A tyrosine in a surface loop, with two histidines and an isoleucine nearby, marks this site on a blue (type 1) copper domain-containing protein from Methylocystis. All structures and binding effects below were computed, not measured.

Target: MKSLLLSRRLSLTIGLAALAASPSALAEPAPTQINIEHYAFGPPELTVKAGEKVSFVNNDQIPHSVVVQAPNGETFRSKEQLDEGEAFNVVFSTAGEAAYFCDLHPGMRGKITVTK

Starting 72-residue minibinder: SLKEIVDLADDFLKFTGKKPENITKEDAKKFVEKAKDKYSKQYLFDLRYLVIKKGNAKKFFEFIDKVKKRLQ

The binder's Leu2, Ile5, Tyr43, Asp46, Phe63 and Val67 gathered around that tyrosine, the target's Tyr39. Each candidate introduced substitutions into the running best binder.

With p.Gln42Glu/p.Leu50Asn, the predicted grip was looser. On helix 3, position 42 shifted from the target's Leu104 to His105, while Asn50 only grazed the target's Gln61 and Ile62. Losing leucine's hydrophobic contact may have outweighed new polar contacts elsewhere.

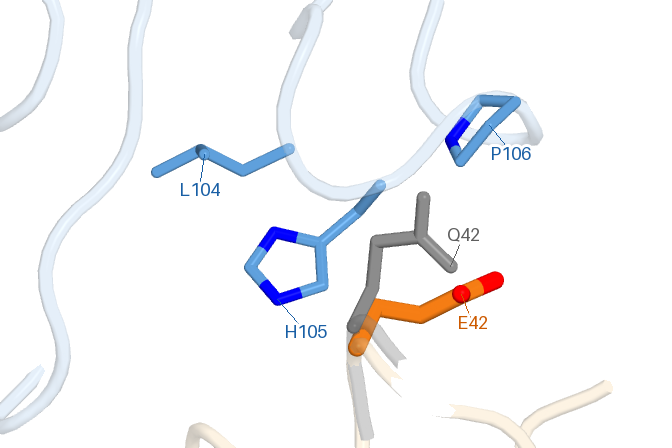
p.Gln42Glu beside target Leu104, His105 and Pro106, with the old side chain gray, the new orange and target residues blue. In every panel, a dashed line is a polar contact in that particular model; the discussion ignores those that don't recur across predictions.

For p.Asp46Lys/p.Val67Ile, the computed verdict was a severely impaired binder. Asp46 had hydrogen-bonded to the target's Tyr39 and His105, and Val67 had touched Tyr39. The candidate could not be placed reliably, plausibly because lysine cannot accept hydrogen bonds as aspartate does.

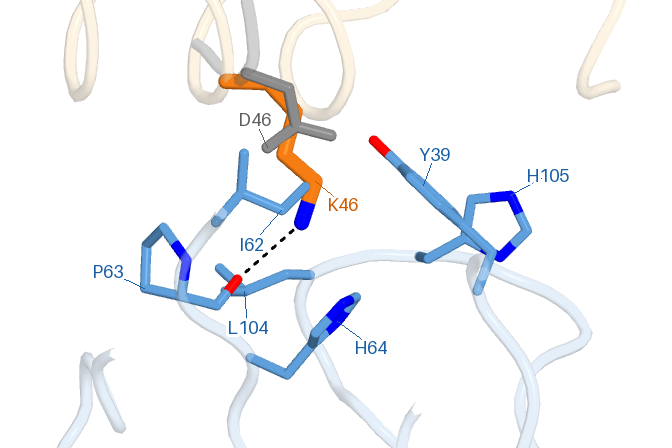
p.Asp46Lys with target Tyr39, Ile62 and His105.

Next, p.Asp65Ser/p.Arg70Lys brought a predicted gain of affinity and became the running best. On helix 4, position 65 made no lasting target contact either way. Lys70 rested against the target's His38, whose backbone arginine had hydrogen-bonded. These contacts did not explain the gain.

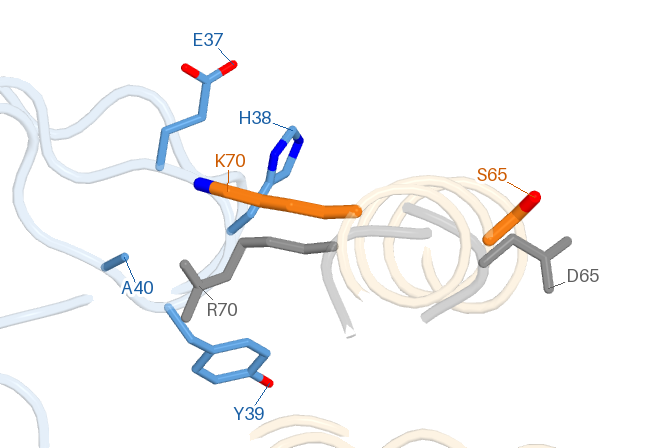
p.Asp65Ser/p.Arg70Lys with target Glu37, His38 and Tyr39.

Together, p.Leu50Phe/p.Lys70Ile appeared to strongly disfavor modelled binding. Phe50 still met the target's Gln61 and Ile62, and Ile70 its His38, but the binder's Val67 lost His38. Extra bulk at 50 or lost polarity at 70 could have been responsible.

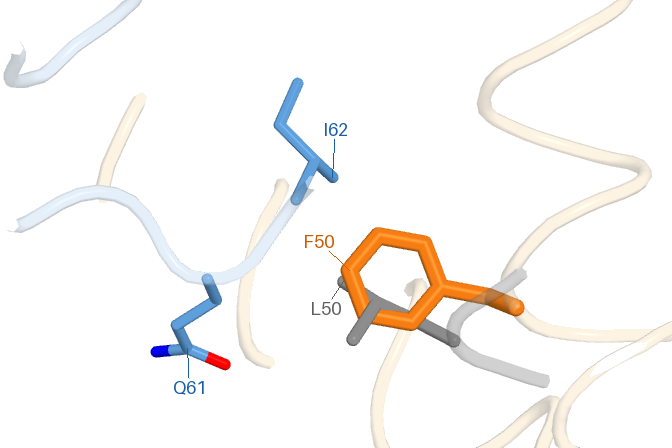
p.Leu50Phe with target Gln61 and Ile62.

Introducing p.Lys41Ala conserved predicted affinity, and the running best stayed. Neither side chain at this helix 3 position steadily engaged the target, which probably explained the tolerance, although the binder's Tyr43 picked up the target's His105.

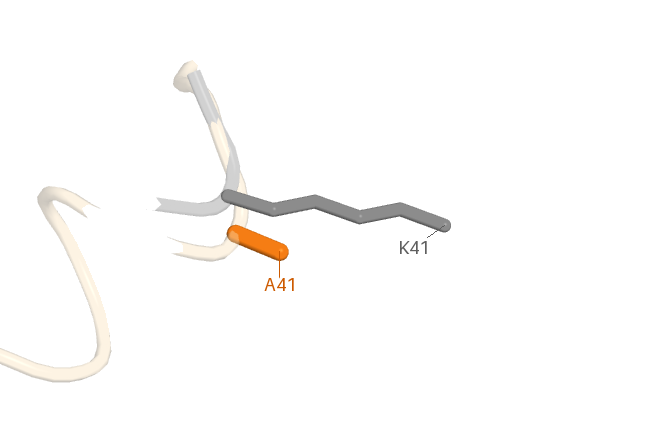
p.Lys41Ala, with no target residue close enough to draw.

The p.Leu50Phe/p.Lys70Gln candidate was expected to be less able to bind. Phe50 kept leucine's partners, while Gln70 hydrogen-bonded to the backbone and side chain of the target's His38. The setback was milder than with Phe50 and Ile70, suggesting that position 70 preferred a polar residue.

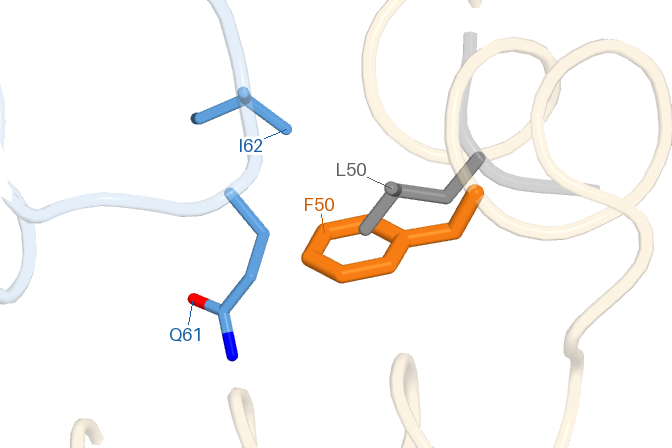
p.Leu50Phe beside target Gln61 and Ile62.

With p.Tyr43Phe, the modelled grip was looser. This helix 3 ring stayed against the target's Tyr39 without its hydroxyl, and the binder's Lys59 gained a salt bridge to the target's Glu84. Neither observation accounted for the loss.

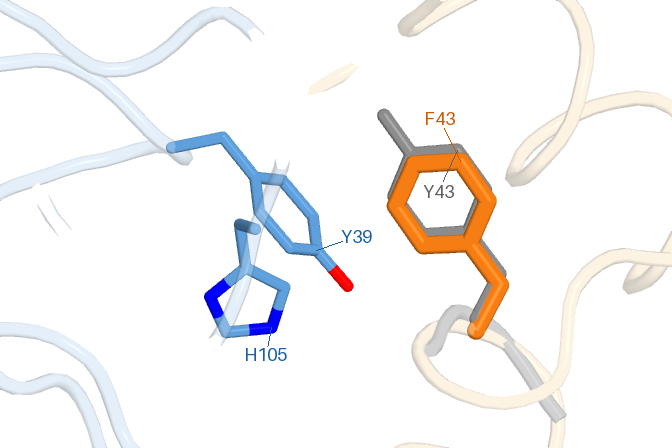
p.Tyr43Phe with target Tyr39 and His105.

The predicted verdict on p.Ile5Thr/p.Lys66Arg was a badly impaired binder. Ile5 on helix 1 had leaned on the target's Tyr39, and Lys66 on helix 4 on its His38. No dependable binding arrangement emerged. Threonine may have offered too little hydrophobic surface, or arginine's broad tip may have fitted poorly.

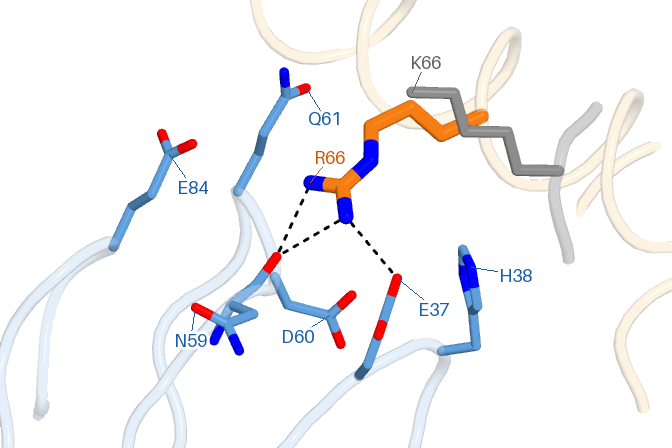
p.Lys66Arg with target Glu37, His38 and Asp60.

For p.Ala9Gly, the prediction was a gain of affinity, making it the running best. Position 9 on helix 1 had no steady target contact before or after. However, the binder's Phe45 gained the target's Leu104, and its Tyr49 traded the target's Ile62 for Gln81 and a hydrogen bond to Asp83. Binder Val67 withdrew from the target. Removing a methyl group may have let the helices settle differently.

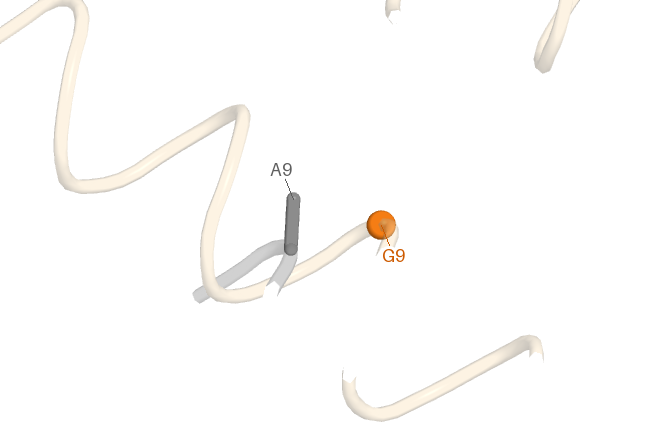
p.Ala9Gly, with no target residue near enough to show.

As a pair, p.Phe45Thr/p.Lys70Gln appeared to disfavor computed binding. The smaller Thr45 lost the target's Leu104, and the binder's Lys54 lost its salt bridge to the target's Asp83. A hydrogen bond from Gln70 to the target's His38 apparently could not compensate.

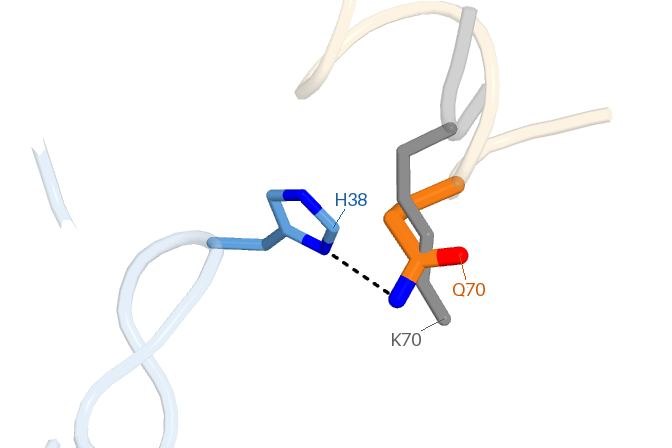
p.Lys70Gln with target His38.

Introducing p.Lys53Arg/p.Phe63Ala heavily compromised predicted affinity. Position 53 only brushed the target's Gln81 either way. Phe63, on helix 4, had spanned the target's Tyr39, Asp60, Gln61 and Ile62. Alanine lost the first two, so the missing ring was the likelier cause, despite a new backbone hydrogen bond with Gln61.

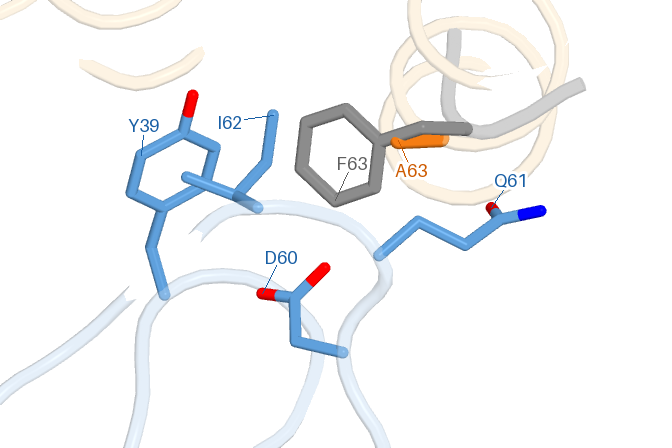
p.Phe63Ala with target Tyr39, Asp60, Gln61 and Ile62.

The p.Lys54Tyr/p.Phe63His candidate was expected to be far less able to bind. Tyr54 gave up the salt bridge to the target's Asp83. His63 hydrogen-bonded to the target's Tyr39 but lost its Asp60. Both the missing charge and the smaller, more polar ring could have contributed.

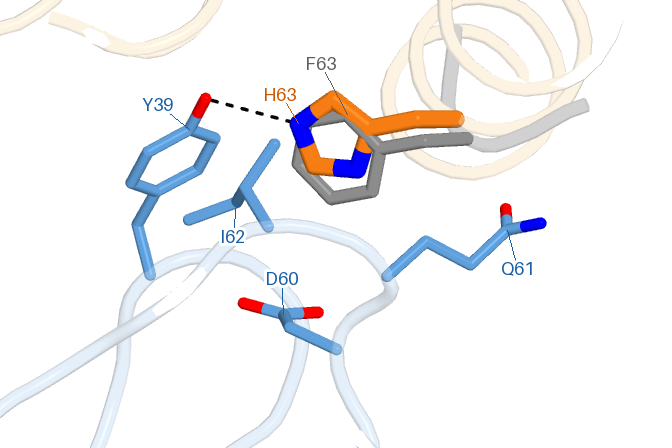
p.Phe63His with target Tyr39, Asp60, Gln61 and Ile62.

With p.Lys14Glu/p.Tyr43Phe, the predicted grip was tighter, and both were carried forward. Position 14 on helix 1 remained off the interface, Phe43 kept the target's Tyr39, and the binder's Lys66 gained a salt bridge to the target's Asp60. Because p.Tyr43Phe alone had lost earlier, the charge reversal or the intervening Gly9 may have made the difference.

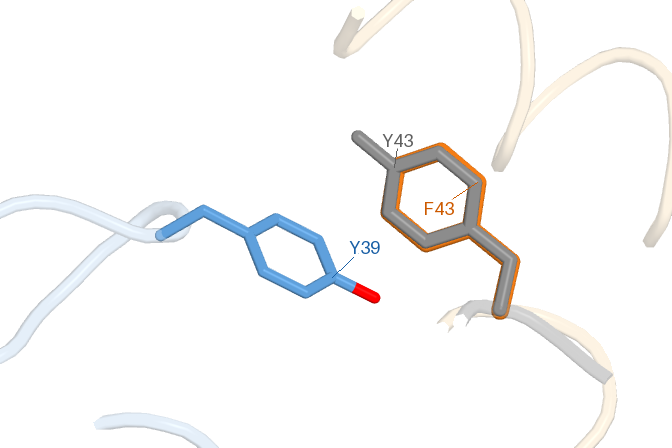
p.Tyr43Phe with target Tyr39.

For p.Phe63Val/p.Lys70Leu, the modelled verdict was a severely impaired binder. Val63 scarcely reached the target's Tyr39, Asp60 and Ile62, while Leu70 kept its His38 contact without lysine's charge. Valine was probably too short to replace the ring, though leucine may have shared the blame.

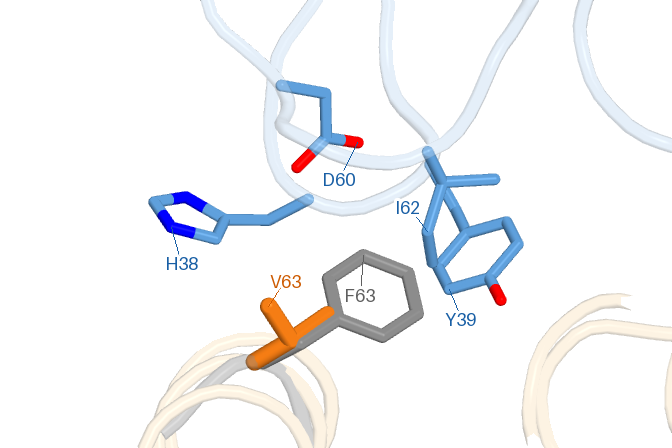
p.Phe63Val with target Tyr39, Asp60 and Ile62, the old binder laid onto the new pose.

The prediction for p.Phe43Trp was a large loss of affinity. Tryptophan still met the target's Tyr39, but the binder's Phe45 moved from target Leu104 to Pro63, and its Tyr49 from target Gln81 and Asp83 to Ile62. The bigger ring seemingly displaced helix 3.

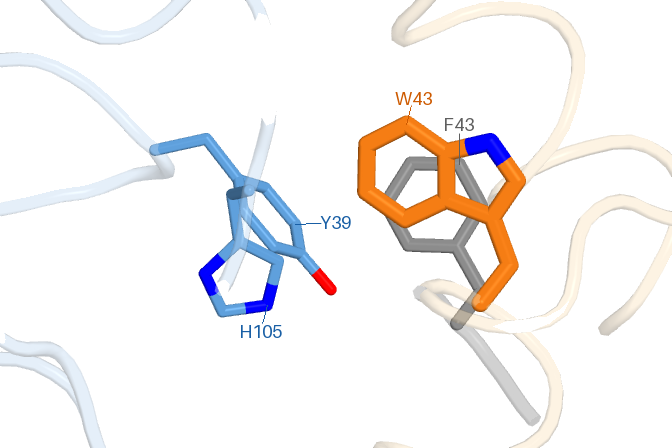
p.Phe43Trp with target Tyr39 and His105.

Together, p.Gln42His/p.Leu50Phe appeared to strongly disfavor predicted binding. His42 retained the target's His105 and Pro106, and Phe50 touched its Gln61 as well as Ile62. Yet binder Phe45 lost target Leu104, and binder Tyr49 no longer lay against target Gln81 and Asp83, again suggesting that bulk disturbed helix 3.

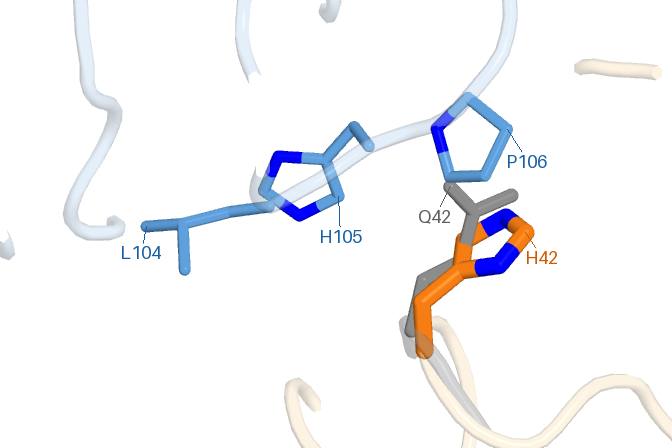
p.Gln42His with target Leu104, His105 and Pro106.

Introduced alone, p.Gln42Ile greatly compromised computed affinity. Isoleucine kept the target's His105 but lost Pro106, and the same contacts from binder Phe45 and Tyr49 disappeared. A branched, nonpolar side chain probably followed this loop less well than flexible glutamine.

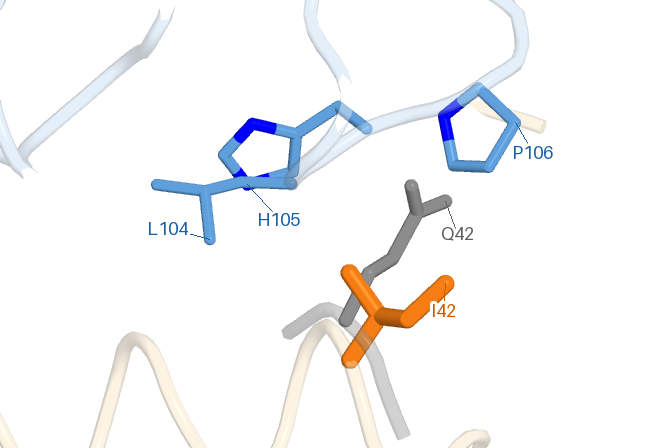
p.Gln42Ile with target Leu104, His105 and Pro106.

The p.Leu2Ile/p.Glu62Arg candidate was expected to be less able to bind. Ile2 on helix 1 still touched the target's Tyr39, while Arg62 on helix 4 lost glutamate's faint contact with its Gln61. Binder Phe45 and Tyr49 again lost those partners, hinting at a wider shift that neither local change clearly explained.

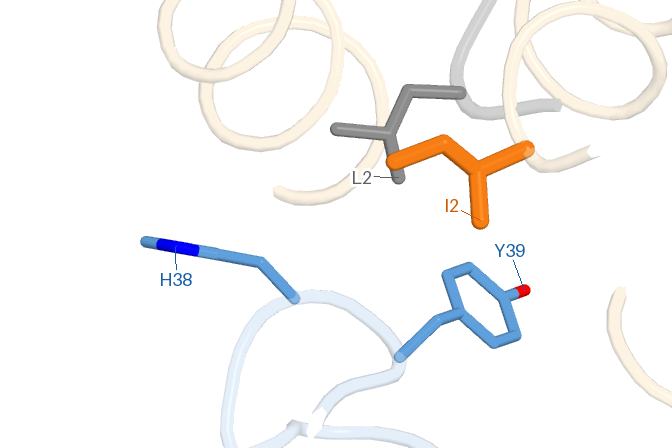
p.Leu2Ile with target His38 and Tyr39.

The overall best carried p.Ala9Gly/p.Lys14Glu/p.Tyr43Phe/p.Asp65Ser/p.Arg70Lys and was predicted to bind far better than the starting design.

Final sequence: SLKEIVDLGDDFLEFTGKKPENITKEDAKKFVEKAKDKYSKQFLFDLRYLVIKKGNAKKFFEFISKVKKKLQ

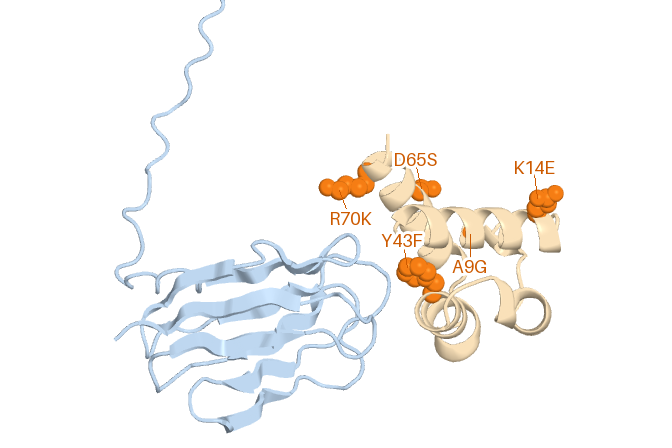
The final complex, target pale blue and binder pale orange, with side chains that differ from the start as orange spheres.

The predictions favored a hydrophobic cradle for the target's Tyr39, built from binder Leu2, Ile5, Phe43 and Phe63, with Asp46 hydrogen-bonding to that tyrosine and the target's His105. Along helix 3, they favored glutamine at 42 against target His105 and Pro106, phenylalanine at 45 against Leu104, tyrosine at 49 reaching Gln81 and Asp83, and leucine at 50 against Ile62.

Around that core, the favored binder answered the target's acids with lysines: Lys54 for Asp83, Lys59 for Glu84, and Lys66 for Glu37 and Asp60. Another, Lys70, lay beside the target's His38. Every predicted improvement also included a substitution outside the interface, so such positions deserve attention.

The predictions argued most directly against tryptophan at 43 and isoleucine at 42. Paired substitutions, where blame was less certain, also counseled against shrinking Phe63 or Phe45, reversing the charge at 46, putting a bulky or polar residue at 50, or making position 70 hydrophobic.